Designing a minibinder against an AsnC family transcriptional regulator

The target is an AsnC family transcriptional regulator from Erysipelotrichales.

Target sequence: MDNLKLIDLLVQNPRASITDLADILGETEESVNSAKKELEDKKIICGYHTMVNWDKANIDHVDAMIGVSAKPERGSGYDKIAERIAHFPEVSSLFLMSGNSEFLVNVNGKTMREVADFVGEKLAPIEGVAATVTMFVLKKYKVNGVTMDLHSEAGDERMPVSA

Starting binder sequence: RHIRKELKNPEEFEEILEEFLEEVEENPDDDDYVVELKLPIEDDSGKPRTLYTRLDSAPLTIKHRIEDR

Predicted complex (target, then binder):
Amino acid sequence: MDNLKLIDLLVQNPRASITDLADILGETEESVNSAKKELEDKKIICGYHTMVNWDKANIDHVDAMIGVSAKPERGSGYDKIAERIAHFPEVSSLFLMSGNSEFLVNVNGKTMREVADFVGEKLAPIEGVAATVTMFVLKKYKVNGVTMDLHSEAGDERMPVSA
Amino acid sequence: RHIRKELKNPEEFEEILEEFLEEVEENPDDDDYVVELKLPIEDDSGKPRTLYTRLDSAPLTIKHRIEDR
Repeated sequence: MDNLKLIDLLVQNPRASITDLADILGETEESVNSAKKELEDKKIICGYHTMVNWDKANIDHVDAMIGVSAKPERGSGYDKIAERIAHFPEVSSLFLMSGNSEFLVNVNGKTMREVADFVGEKLAPIEGVAATVTMFVLKKYKVNGVTMDLHSEAGDERMPVSA
Repeated sequence: RHIRKELKNPEEFEEILEEFLEEVEENPDDDDYVVELKLPIEDDSGKPRTLYTRLDSAPLTIKHRIEDR
């Protein structure tokens, strides 16, 4: 079983059927099903996420990217602060970064006010946090390989004209 | 336009933040509008801190800096 190819196919299409995967890989369905389950059980495949264009759904949704400056803790470094930040349901991504801020935190809410309130009331008061910078996402063109608000030229379904 | 205020309570902060965000949303093409705020707070361990906040309208940015006392 070529686990790397199986992973790549699932990254491109997580809804691919076991039958289709088996055909592409030259494997039995049982072999593919067992390999996929093992990758999930080992947390090599950590999860699946539905990408939604909230504007097209007419659902209020605001995203922000927040740079967080923080002091490391003796013994645990940044991990303890990261655990505290990651526990908030508003947080959709959390990265330890090179550069100006230690963390990059992606959050969402229904309004800019909700996001701003989260930062001021929940993130800023965390012990060890020294500064935050909040930047609101104005438009999503492509997220995790999924195109959202990019337009192709109308009238030709074979391929888009290059931009 | 550049406004600086020392605040006494979170309710004042919330009102100013709301007004700022509403103005930015209603007037996206206006000139730069900056608000700087200073507010006493407590951190999660109960230690007294000062929150320094900068609200920039163009581009929209909210910066917090947290200092002892």

All structures and outcomes described here are computational predictions about the binding interface, not measurements.

Does the binder substitution E25→Y strengthen predicted binding? No, binding is predicted to weaken, and the starting design remains the current lead. In the binder's first helix, E25 rests against target M112, whereas tyrosine finds no lasting partner. Binder D44 also loses its packing against target P125. The larger ring apparently cannot make use of this spot.

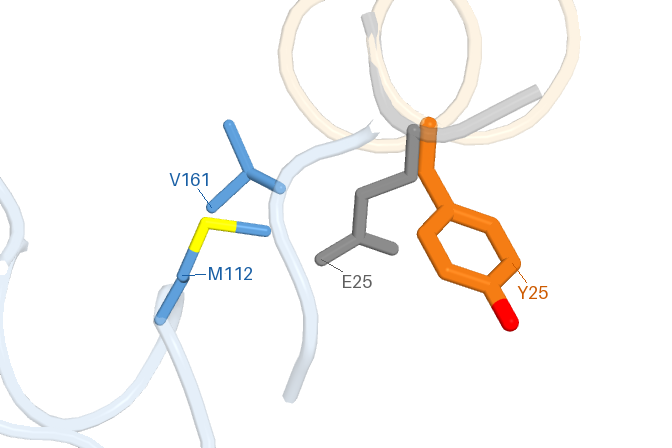
E25→Y is shown with the old side chain in gray, the new one in orange, and target M112 and V161 in blue. Here and below, any dashes link polar atoms that lie close in one sampled model; the text follows the consensus of the predictions, so the two can differ.

How does the E14→D variant stack up against the current lead on predicted binding? It comes out ahead and becomes the current lead. Binder E14, also in the first helix, sits near the like-charged target E121. Aspartate has acidic neighbors too, target D117 and E121, but it forms a salt bridge with target R113. The shorter side chain seems to place the same charge more usefully.

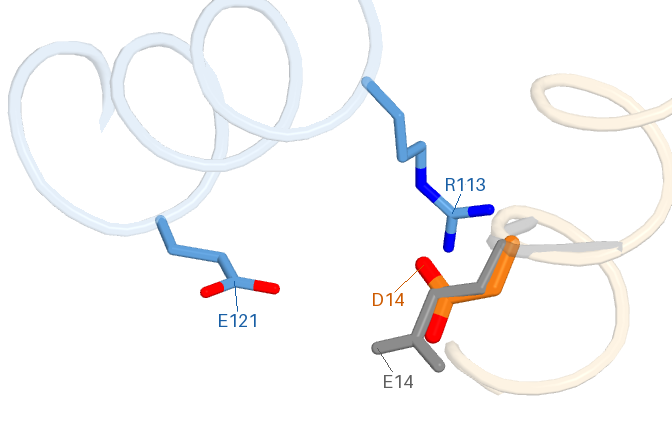
E14→D is shown with target R113 and E121.

Does L21→F raise, lower or preserve predicted binding? It raises it, and the substitution is carried forward. Leucine at this helix position touches target R113, while phenylalanine reaches target M112, R113, A116 and F136. Covering this largely nonpolar patch probably outweighs the loss of binder E18's salt bridge to R113 and binder E25's contact with M112.

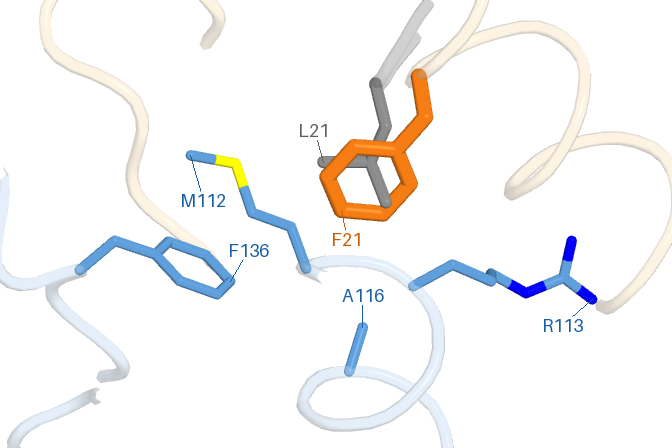
L21→F is shown with target M112, R113, A116 and F136.

Does D14→Q do anything to predicted binding at all? Yes, it weakens it, so D14 stays. In the current lead, the aspartate has both a backbone hydrogen bond and a salt bridge with target R113. Glutamine still hydrogen bonds to R113 and removes the like-charge pairing with target D117 and E121, but that relief apparently does not repay the lost attraction.

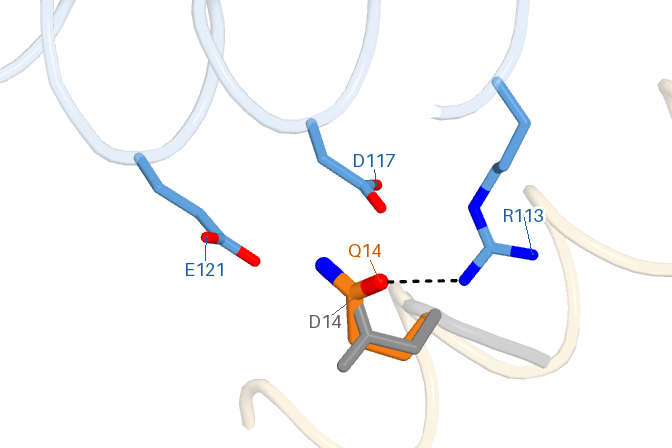
D14→Q is shown with target R113, D117 and E121.

Is E36→D predicted to strengthen binding? No, it stays about the same, and E36 is kept. Neither acid makes a lasting contact with the target from this position in the binder's second strand. A salt bridge between binder K47 and target E127 disappears, which suggests that this pair contributes little.

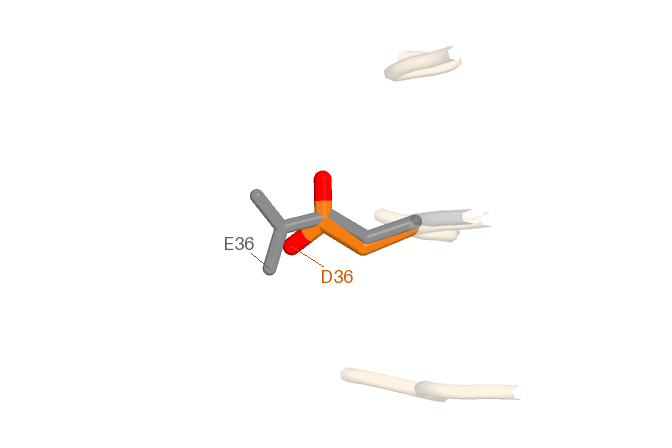
E36→D is shown with no target residue near enough to draw.

Where does the D14→E variant stand against the current lead on computed binding? Behind it, so the reversal is dropped. Glutamate gives up the hydrogen bond and salt bridge to target R113 while remaining near target E121, and new contacts at binder D44 do not make up the difference. Since both side chains are acidic, length appears to matter here as well as charge.

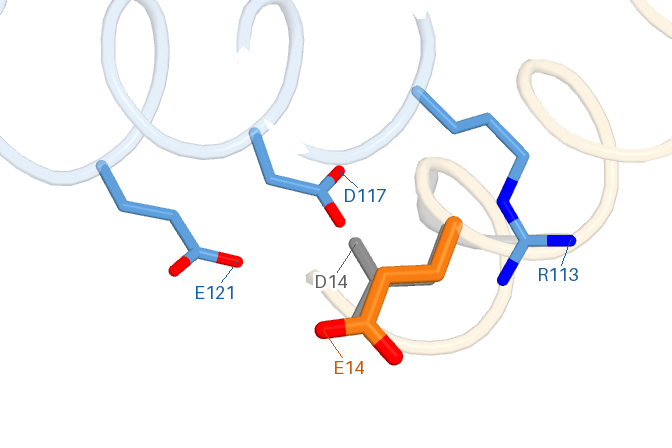
D14→E is shown with target R113, D117 and E121.

Does L60→A raise, lower or preserve modeled binding? It lowers it sharply, and L60 stays. From a binder loop, leucine lies against target M112 and F136, but alanine reaches only F136. The salt bridge from binder K47 to target E127 also goes, though E36→D loses it without evident cost. Reduced hydrophobic packing is therefore the likelier cause.

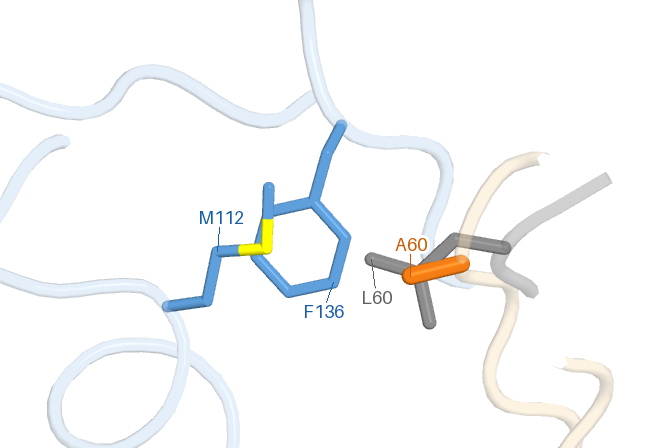
L60→A is shown with target M112 and F136.

Does E18→Q have any effect on predicted binding? Not really, it is about neutral, and the current lead is unchanged. In the binder's first helix, glutamate and glutamine both only graze target R113, and binder K47 again loses its salt bridge to target E127. With F21 in place, the charge at binder position 18 looks dispensable.

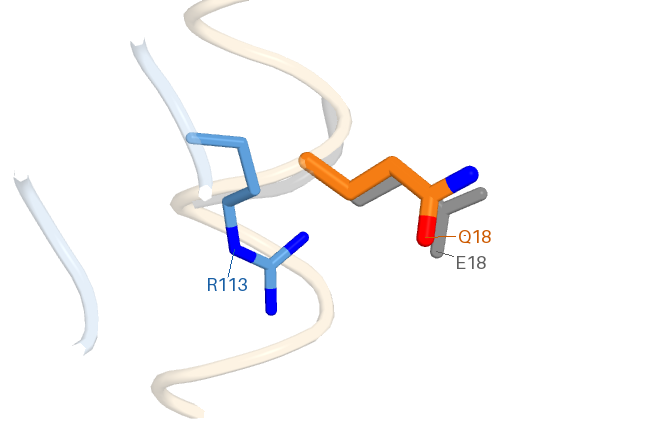
E18→Q is shown with target R113.

Does E18→Y strengthen binding in the prediction? No, it gets weaker, and E18 is retained. Tyrosine settles against target R113, which glutamate only brushes. However, binder D14 loses its salt bridge to that arginine, binder L17 loses its packing there, and the contacts of binder D44 rearrange. The ring may be gaining its contact at its neighbors' expense.

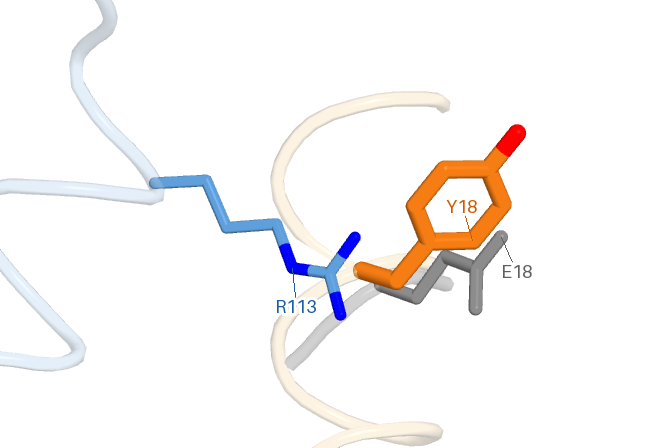
E18→Y is shown with target R113.

How does the L17→K variant compare with the current lead on predicted binding? It falls behind and is set aside. Leucine in the binder helix leans on target R113. Lysine gains a salt bridge with target D117, but replaces that packing with a positive charge beside the arginine, and binder D44 no longer packs against target P125. A nonpolar side chain seems the better fit, even with an acid within reach.

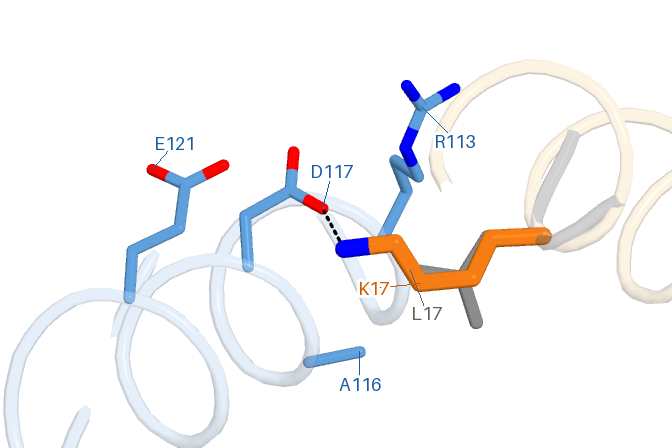
L17→K is shown with target R113, A116, D117 and E121.

Is L51→M expected to raise, lower or preserve binding? It raises it, and this variant becomes the current lead. In the binder's third strand, leucine grazes target A124, while methionine lightly touches both G120 and A124. Binder D44 gains packing against target I126 and a hydrogen bond to the backbone of target E127, though it also nears that residue's negative charge. Salt bridges from binder D14 to target R113 and from binder K47 to E127 are lost. The flexible methionine may let the binder settle better, but these mixed changes give no clear explanation.

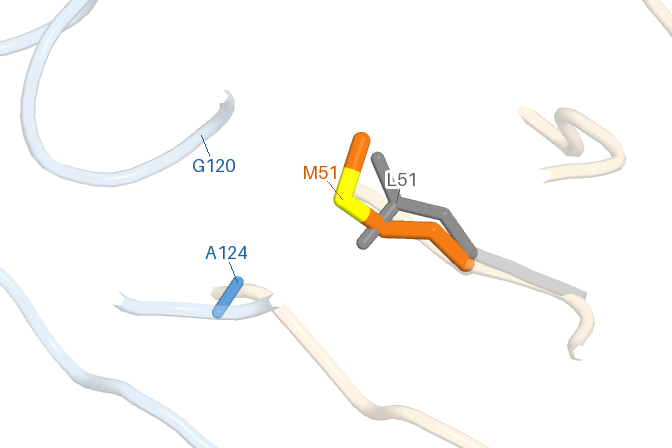
L51→M is shown with target G120 and A124.

Does S45→R do anything to computed binding? Not really, so S45 stays. Serine in this binder loop hardly reaches target E127, whereas arginine lies against it and forms a salt bridge. The arginine also approaches the positive target R84, and binder D43 replaces D44 as the acid near E127. Attraction and repulsion may roughly cancel.

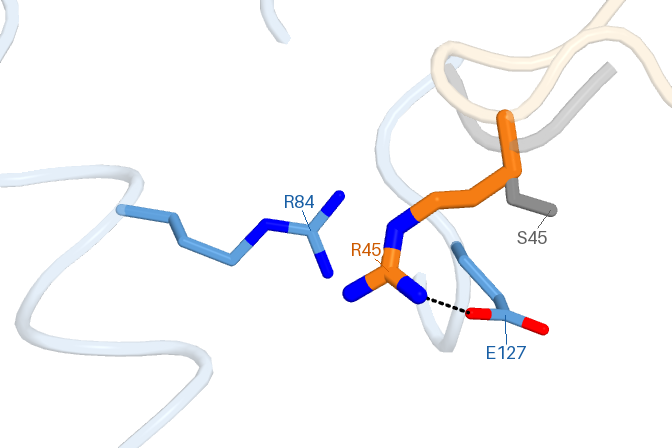
S45→R is shown with target R84 and E127.

Does E18→D strengthen predicted binding? No, it weakens it, and the substitution is not kept. Aspartate turns a glancing contact with target R113 into a salt bridge, and binder D14 regains its own bridge to that residue. These contacts do not explain the decline, a reminder that extra salt bridges need not improve a design.

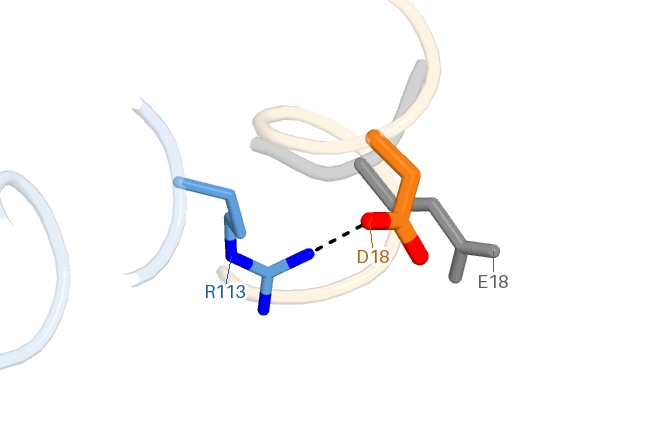
E18→D is shown with target R113.

How does the F21→N variant stack up against the current lead on modeled binding? Far behind it, so F21 remains. Phenylalanine covers target M112, R113 and A116, while the small, polar asparagine only skims M112 and R113. Binder E18 recovers its salt bridge to R113 without rescuing the variant. Together with L21→F, this suggests that the site rewards a large hydrophobic side chain.

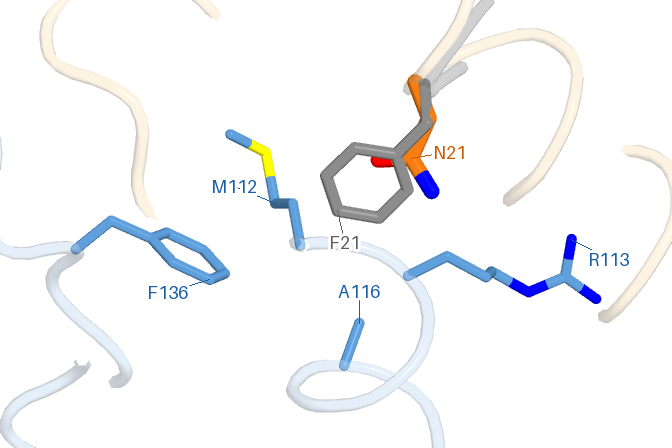
F21→N is shown with target M112, R113, A116 and F136.

Does D68→S raise, lower or preserve predicted binding? It lowers it greatly, and D68 is kept. Neither residue holds a stable contact with the target from this position in the binder's fourth strand. Elsewhere, binder I41 gains packing against target P125 and binder L17 loses it against target R113. The contacts do not account for so large a drop.

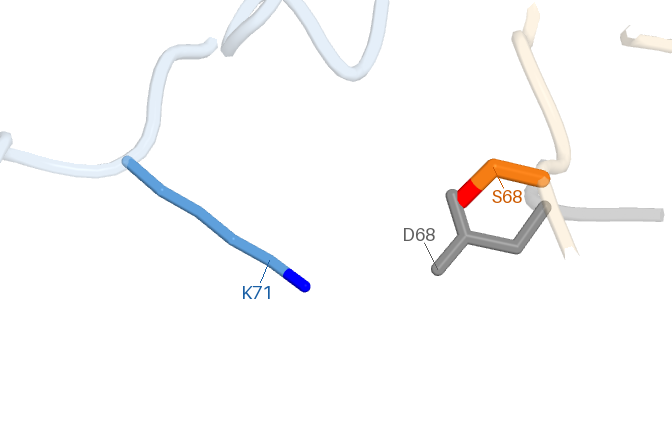
D68→S is shown with target K71.

Does D44→K change predicted binding at all? Yes, it weakens it severely, and the current lead stands. From its binder loop, D44 makes a backbone-to-backbone hydrogen bond with target P125, nestles against P125 and I126, and hydrogen bonds to the backbone of target E127. Lysine keeps none of this. Although a positive charge might look attractive near E127, the close fit of aspartate to the target loop appears to matter more.

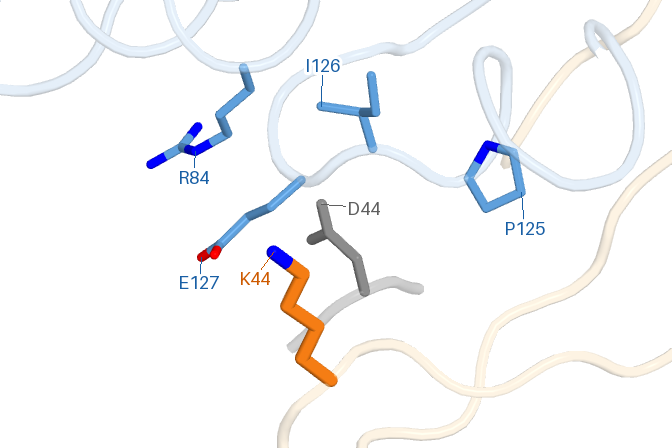
D44→K is shown with target R84, P125, I126 and E127.

Is H64→N predicted to strengthen binding? No, the variant fares far worse, and H64 stays. In the binder's fourth strand, histidine lies over target G120 and A124 while its backbone pairs with target T132. The asparagine variant cannot be placed reliably on the target, so its contacts are unknown. The ring may help seat the strand against those small residues, but this is tentative.

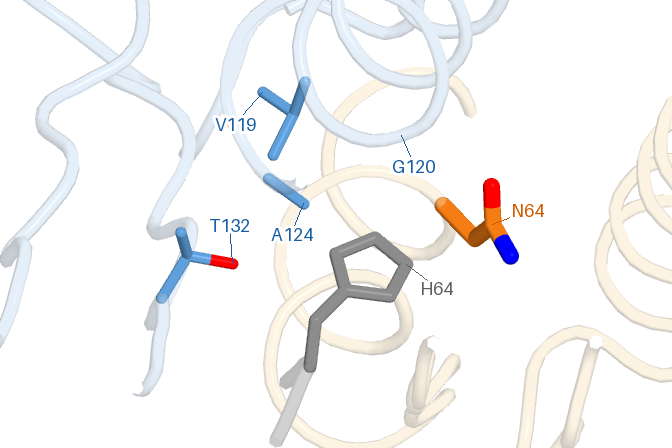
H64→N is shown laid onto the earlier design's pose, with target V119, G120, A124 and T132.

The best design overall carries E14→D, L21→F and L51→M. It is predicted to bind far better than the starting design, and its interface is modeled with confidence.

Final binder sequence: RHIRKELKNPEEFDEILEEFFEEVEENPDDDDYVVELKLPIEDDSGKPRTMYTRLDSAPLTIKHRIEDR

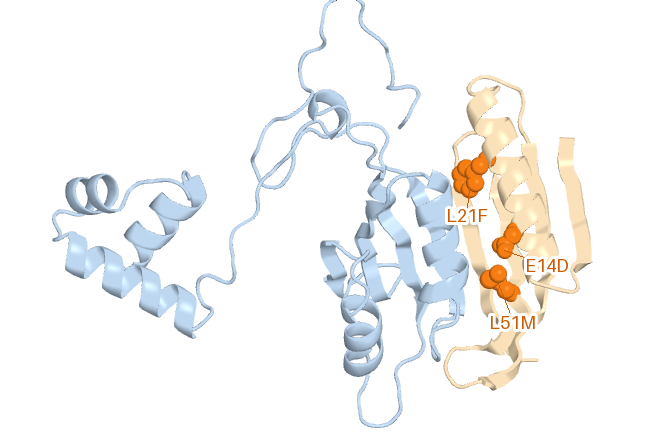
The final complex is shown with the target in pale blue, the binder in pale orange, and the side chains that differ from the start as orange spheres.

The predictions favor a binder that covers the patch formed by target M112, R113, A116 and F136 with substantial nonpolar side chains: leucine at binder positions 17 and 60, and phenylalanine at 21. Alongside them, the backbones of binder I62, H64 and I66 pair with target T134, T132 and A130. Histidine is favored over asparagine at 64, while the two isoleucines are untested. Methionine is preferred to leucine at binder position 51, near target G120 and A124.

Among the binder's polar positions, the predictions favor aspartate at 14 beside target R113, at 44 against the target loop from P125 to E127, and at 68 for reasons that remain unclear. They argue against shrinking binder F21 or L60, putting lysine at 17 or 44, placing tyrosine at 18 or 25, and shortening E18 to aspartate. On this target, they generally favor keeping hydrophobic packing and backbone hydrogen bonds over adding another salt bridge.